Biochemist: An isoleucine on one strand of the target touches several binder side chains in the starting model. What are the two proteins?

Structural biologist: They are an ABM domain-containing protein and a 63-residue helical minibinder. All structures and binding effects here are predictions, with no binder made or tested.

Biochemist: Here are the sequences.

Target: MKYIFEIPIKEGYTAEDYAEAWLRASELIQRAPGACGTELHRMIGDPDRLIAIAQWENKASRDAMELQHNPDVAEIVRSAAAFCEIRPIGEFEDPERVVNPSTGH

Starting binder: MTLAEFLYEFVDRYRRLLREGREAEAERVRENGLGQAEHFAPSPLVEEIAREFRRVRDEYRNQ

This is the structural model for those sequences.
Amino acid sequence: MKYIFEIPIKEGYTAEDYAEAWLRASELIQRAPGACGTELHRMIGDPDRLIAIAQWENKASRDAMELQHNPDVAEIVRSAAAFCEIRPIGEFEDPERVVNPSTGH
Amino acid sequence: MTLAEFLYEFVDRYRRLLREGREAEAERVRENGLGQAEHFAPSPLVEEIAREFRRVRDEYRNQ
């Protein structure tokens, strides 16, 4: 499954500042069973608008989000919250359909 | 501090802004607090925070 978030950066801060904090928090979260990676993307044409695309093996793994008693996550997330808002776009199942480009390799 | 304590800061700000009559700002705080919870917290904590936002809203509407 995918969980997708819009992340507007607050005025007076930069996407780079947020990305550093996001990376630290995400590395800890990715230790949870069933975490399958996460990506942070900057919008082309709007440097202060990002999206995050988190992948989980299934919804139950995302719902559990088992963090091995890491006290640093809350402090990292609190510090990052100064830079941004976070707005869920939604939860999505695995791809219903996939089309790949035709290649000679 | 704990992740729950951090998330409850949004509930407290939401309550304060509603009491001040700043409803549009309160709504942005609620949306952000839920987004932070959904991004970083397990679902039981997200549901707890969502219930707290609803409780505060209901109290405001019943004044």

Each mutant is compared with the parent sequence, the best binder so far. What does Q36F do?

Structural biologist: Gln36, in the binder's second helix, rests on that isoleucine, target Ile86. The mutant is a much poorer predicted binder, with no reliable pose. A rigid ring may not fit where the flexible glutamine lies.

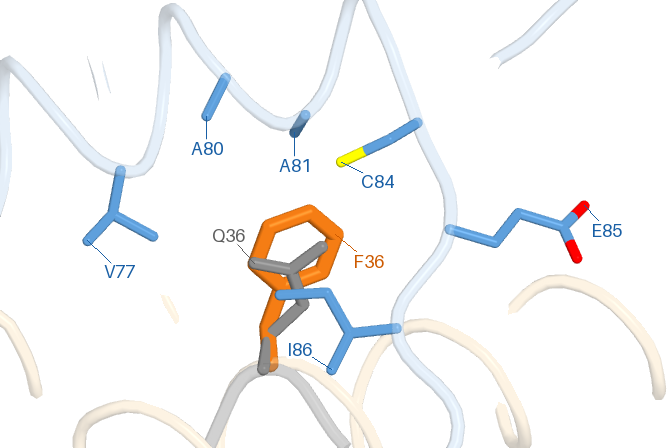
Q36F near target Ala81 and Ile86, with the old side chain gray, the new one orange and target residues blue. Only one of the repeated predictions is pictured each time, with dashes for its possible hydrogen bonds; some don't hold up in repeat predictions, and the text doesn't count them.

Biochemist: And F40Y, further along that helix?

Structural biologist: Phe40 lies against target Ile29, Val77 and Ile86. Tyrosine is far inferior by the score and leaves the pose uncertain. Perhaps this parent cannot accommodate the added hydroxyl.

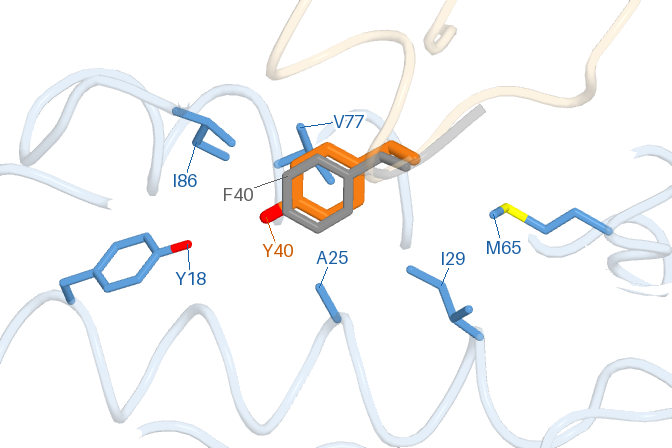
F40Y with target Ile29, Val77 and Ile86.

Biochemist: What about Q36F+F40Y+P42S?

Structural biologist: This adds a change at loop residue Pro42, which only grazes target Arg62 through Met65. The mutant is expected to be a far weaker binder. No dependable pose emerges, so serine evidently does not rescue the other two mutations.

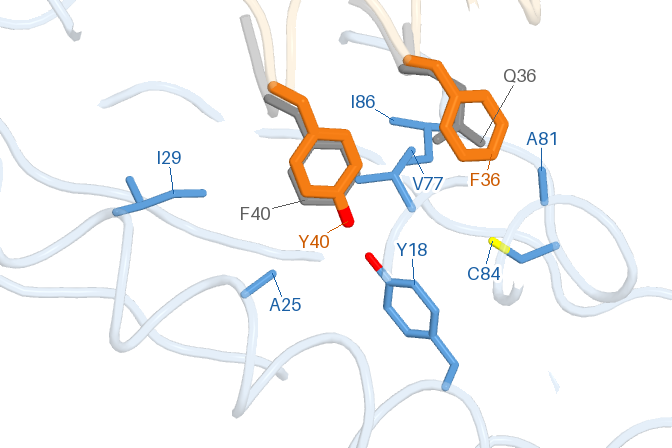
F40Y and Q36F with target Ile29, Val77 and Ile86.

Biochemist: How does E38V+A41Y+P44R fare?

Structural biologist: Glu38 hydrogen-bonds to target Tyr3 and touches Pro88, both Glu38 and Ala41 make backbone hydrogen bonds with target Arg62, and Pro44 brushes target Asp63. The score falls sharply, and the binder has no clear placement. Losing the glutamate could matter, but the three effects cannot be separated.

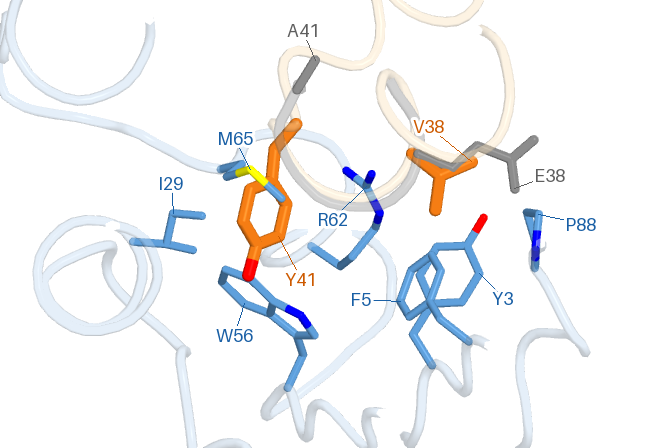
E38V and A41Y with target Tyr3, Arg62 and Pro88.

Biochemist: What happens with H39M?

Structural biologist: His39 sits on target Phe5 and Ile86 and hydrogen-bonds to Trp22. This mutant is expected to be a stronger binder and becomes the parent sequence. Methionine keeps both packing contacts without the hydrogen bond, so a flexible, nonpolar chain probably suits this hydrophobic spot better.

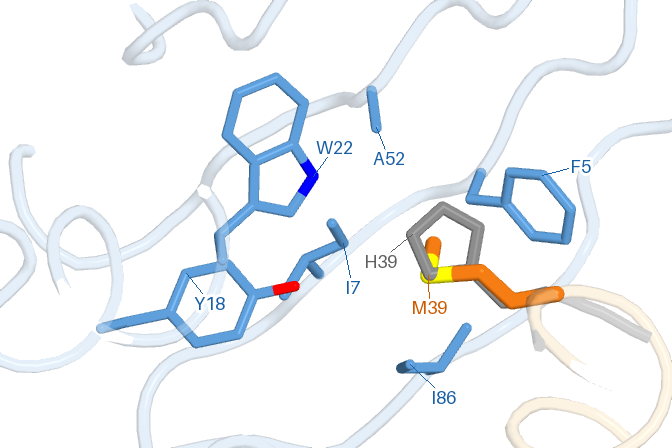
H39M with target Phe5, Trp22 and Ile86.

Biochemist: And T2F, near the amino terminus?

Structural biologist: Thr2 hardly reaches target Ala74. Predicted binding is essentially unchanged, and the parent stays. Phenylalanine makes just as little contact.

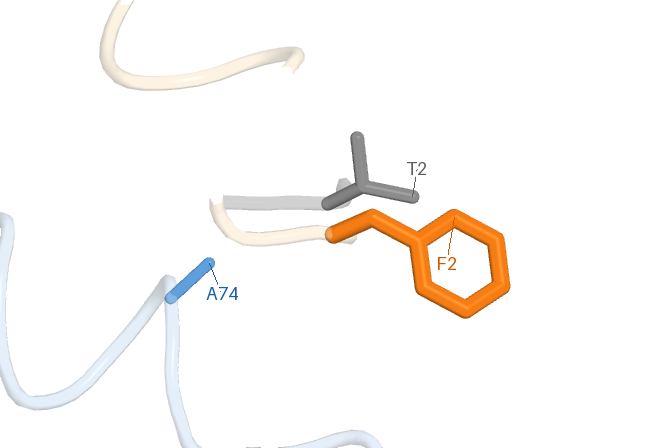
T2F beside target Ala74.

Biochemist: What of E9D+Q36I+M39K?

Structural biologist: Glu9, in the first helix, forms a salt bridge with target Arg78, while Gln36 touches target Ile86 and Met39 touches Phe5 and Ile86. The result is a far poorer predicted binder without a trustworthy pose. Burying lysine's charge is a plausible cost, though the shorter acid or branched isoleucine could also contribute.

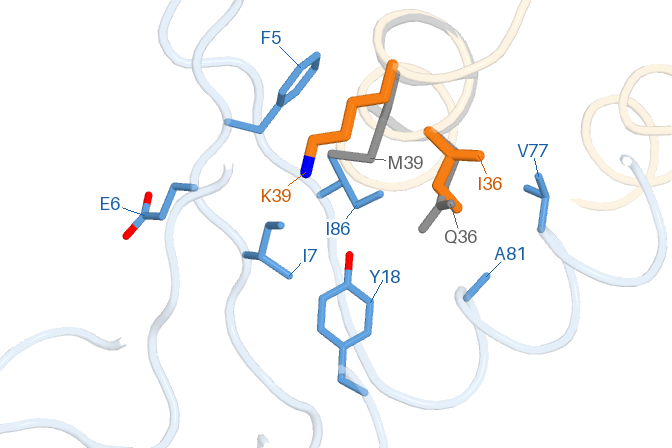
M39K and Q36I with target Phe5, Ala81 and Ile86.

Biochemist: How about N32A?

Structural biologist: Asn32 leans on target Glu85 and hydrogen-bonds to the backbone of Ile86. By the score, alanine is greatly inferior, and the pose becomes unreliable. The amide probably anchors the helix to that strand, which a methyl group cannot do.

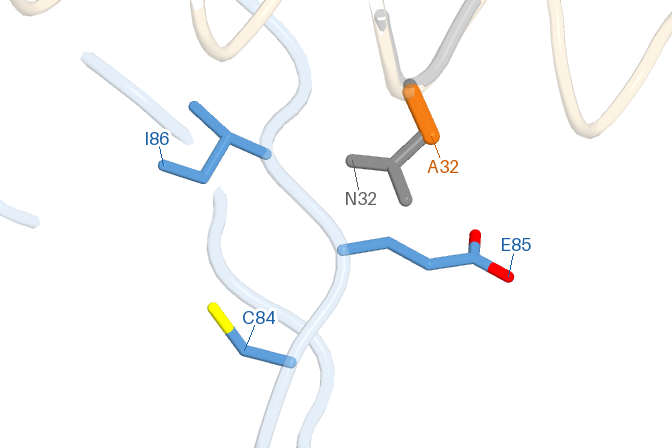
N32A with target Glu85 and Ile86.

Biochemist: What comes of Y8R+A41S+P42S?

Structural biologist: Tyr8 has no consistent target contact, Ala41 makes its backbone bond with target Arg62, and Pro42 rests on target Ala64. Together they give a better predicted binder, the new parent sequence. Arg8 makes no lasting contact either, Ser41 keeps the bond, Ser42 pairs backbone to backbone with target Met65, and Phe40 gains target Leu67. Replacing proline frees a backbone NH, which may help seat the loop, but no mutation can be credited alone.

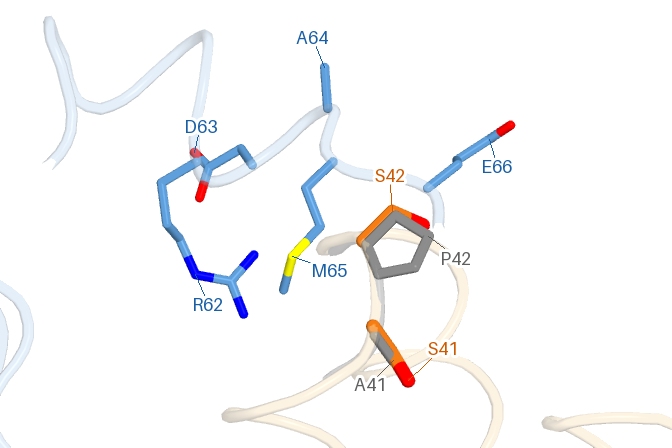
P42S and A41S with target Arg62, Ala64 and Met65.

Biochemist: And F40M in this new parent?

Structural biologist: Phe40 now touches target Ala25, Ile29, Leu67 and Val77. Methionine is expected to make a much weaker binder. It retains only Val77, and Ser42 loses its bond to target Met65, suggesting that the ring both fills the pocket and steadies the loop.

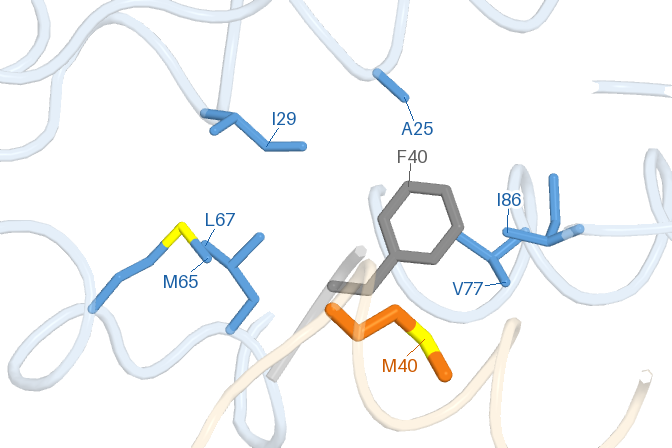
F40M with target Ala25, Ile29, Leu67 and Val77.

Biochemist: What does N32G+E38S+S43F do?

Structural biologist: Asn32 holds the target strand at Ile86, Glu38 bonds to target Tyr3 and now forms a salt bridge with Arg62, and Ser43 hydrogen-bonds to target Asp63. The mutant is far inferior by the score, with no settled pose. Several polar anchors go at once, although losing Asn32 might suffice, given N32A.

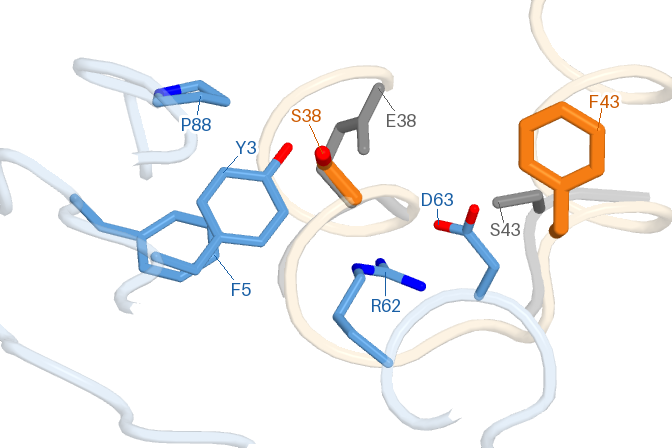
E38S and S43F with target Tyr3, Arg62 and Asp63.

Biochemist: And M39L?

Structural biologist: Met39 lies on target Phe5 and Ile86. Leucine gives a poorer predicted binder. It touches the same residues, so the contacts do not explain the drop; its branched shape may fit less well.

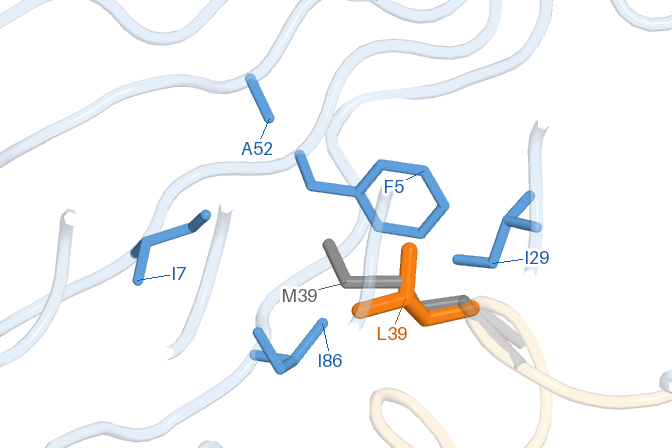
M39L with target Phe5 and Ile86.

Biochemist: How does F40Q compare?

Structural biologist: It replaces the ring among target Ala25, Ile29, Leu67 and Val77. A far weaker binder is expected, and no convincing pose appears. A polar amide is probably a poor substitute in such nonpolar surroundings.

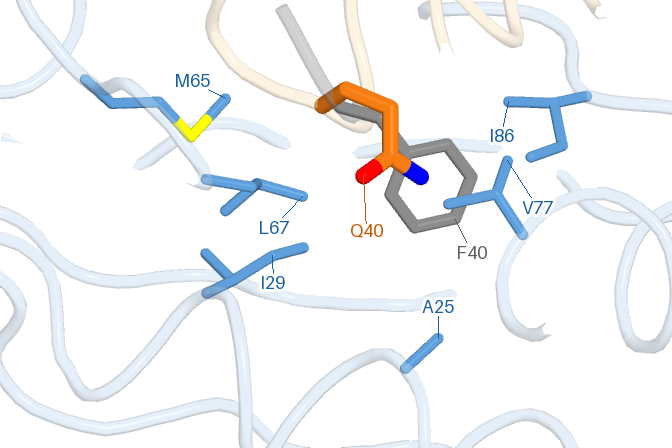
F40Q with target Ala25, Ile29, Leu67 and Val77.

Biochemist: What about F6L, in the first helix?

Structural biologist: Phe6 spans target Val77, Arg78 and Ala81. The mutant is inferior by the score. Leucine keeps the first two but misses Ala81, apparently covering too little of that helix.

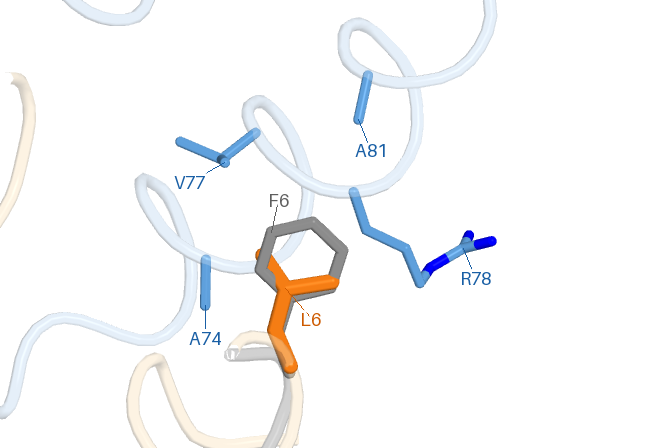
F6L with target Val77, Arg78 and Ala81.

Biochemist: And Q36Y+M39N+S42P?

Structural biologist: Gln36 touches target Ala81 and Ile86, Met39 touches target Phe5 and Ile86, and Ser42 bonds to target Met65. This is a much poorer predicted binder. Tyr36 adds hydrogen bonds to the target backbone at Ala81 and Cys84, and Asn39 bonds to target Tyr3. However, Pro42 loses the Met65 bond, Phe40 loses target Leu67, and Glu38 loses its Tyr3 bond and sits near the like charge of target Glu91. The new bonds seem not to repay these losses.

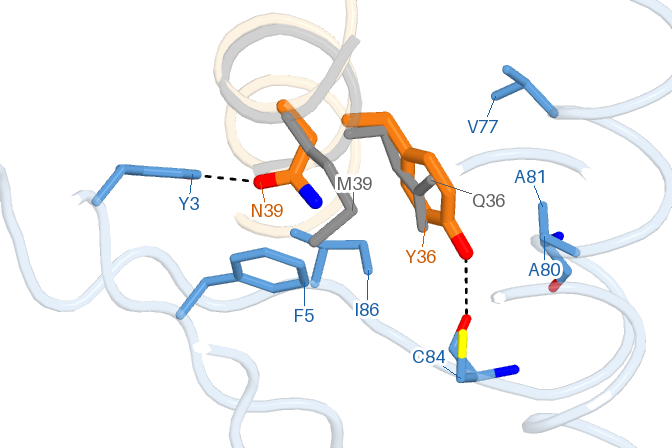
M39N and Q36Y with target Tyr3, Phe5, Ala81 and Ile86.

Biochemist: What does F40Y do in the present parent?

Structural biologist: Phe40 occupies the pocket of target Ala25, Ile29, Leu67 and Val77. This time tyrosine is superior by the score and joins the parent sequence. It touches the same four residues, so the contacts leave the gain unexplained. The mutations adopted since the earlier F40Y may seat the ring differently, leaving room for the hydroxyl.

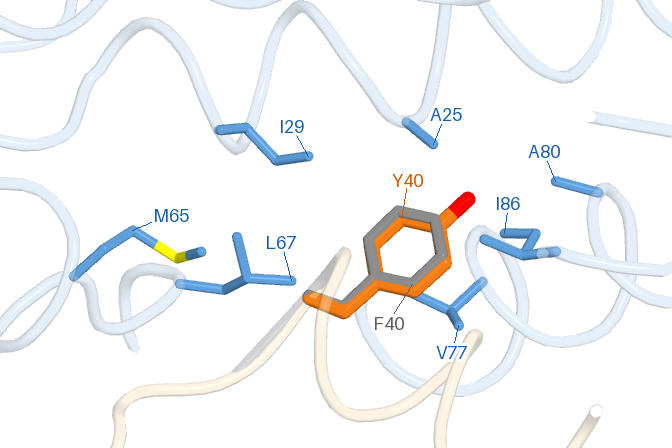
F40Y with target Ala25, Ile29, Leu67 and Val77.

Biochemist: How about F6I?

Structural biologist: Phe6 still covers target Val77, Arg78 and Ala81. With isoleucine, the mutant is expected to be a much weaker binder. Ile6 touches target Ala74 and Arg78, while binder Met1 and Glu9 both lose Arg78. Despite some new contacts elsewhere, the branched side chain seems to unseat the first helix.

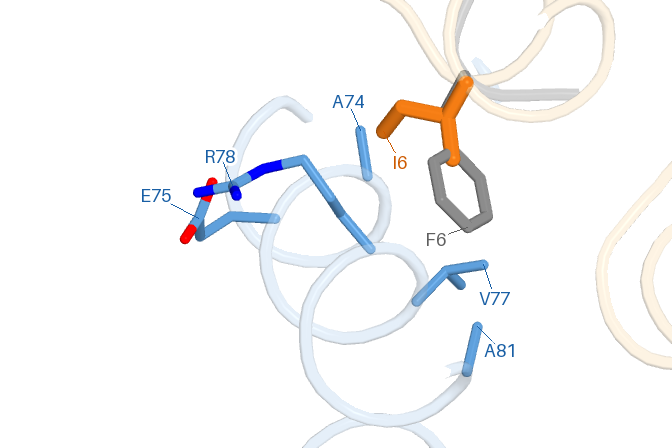
F6I with target Ala74, Val77, Arg78 and Ala81.

Biochemist: And Y40I?

Structural biologist: Tyr40 contacts target Ala25, Ile29, Leu67 and Val77. Isoleucine makes a far poorer predicted binder. As with methionine, only Val77 remains and the Ser42 bond to target Met65 disappears, so hydrophobicity without a ring appears insufficient.

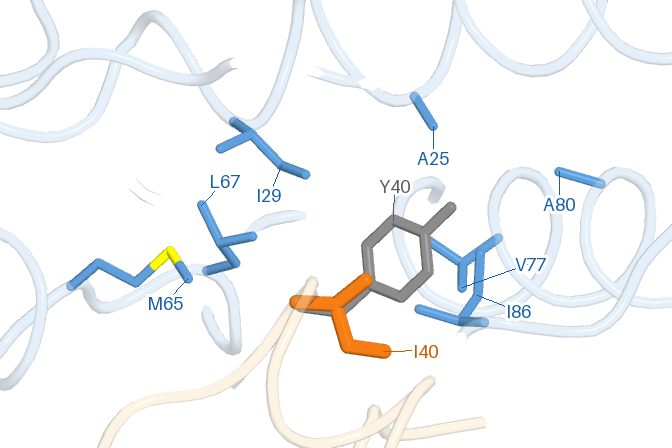
Y40I with target Ala25, Ile29, Leu67 and Val77.

Biochemist: What happens with S41G?

Structural biologist: Ser41 bonds to target Arg62 through the backbone. The score is about level, so the parent is kept. Glycine preserves that bond, which needs no side chain, although Glu38 loses its salt bridge with target Arg62 and its packing on Tyr3.

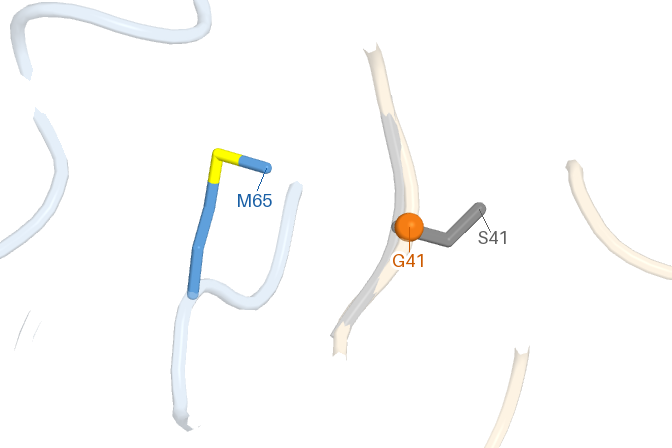
S41G near target Met65.

Biochemist: Which design comes out best overall?

Structural biologist: The one carrying Y8R+H39M+F40Y+A41S+P42S. It is a far better predicted binder than the start, with a confidently modelled interface.

Final binder: MTLAEFLREFVDRYRRLLREGREAEAERVRENGLGQAEMYSSSPLVEEIAREFRRVRDEYRNQ

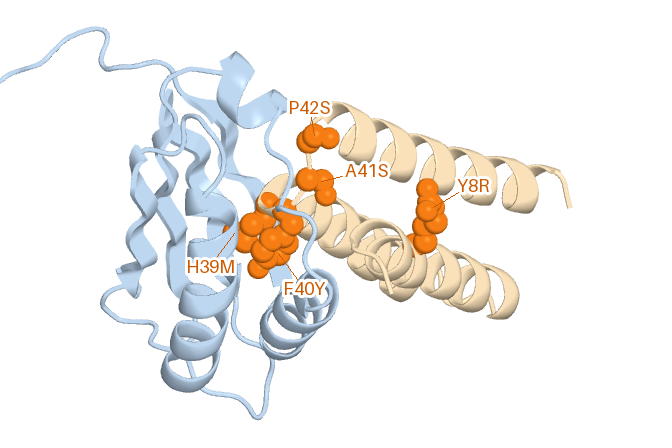
The final complex, with the target pale blue, the binder pale orange and side chains that differ from the start as orange spheres.

Biochemist: So what does this target want from a binder?

Structural biologist: The predictions favor an aromatic ring at binder position 40, among target Ala25, Ile29, Leu67 and Val77, with tyrosine preferred only in the later background. They favor methionine at 39, against target Phe5 and Ile86, and phenylalanine at 6, across target Val77, Arg78 and Ala81.

Around that core, they favor keeping binder Asn32 for the target's Ile86 backbone, Gln36 beside it, and a loop whose Ser42 can pair with target Met65. Binder Glu9, Glu38 and Ser43 supply polar contacts to target Arg78, Arg62 and Asp63, respectively, though none is changed alone. Positions 2 and 41 appear more tolerant.

The predictions argue against nonaromatic residues at 40, leucine or isoleucine at 6, phenylalanine at 36, removing the amide at 32 and, less certainly, polar or charged residues at 39.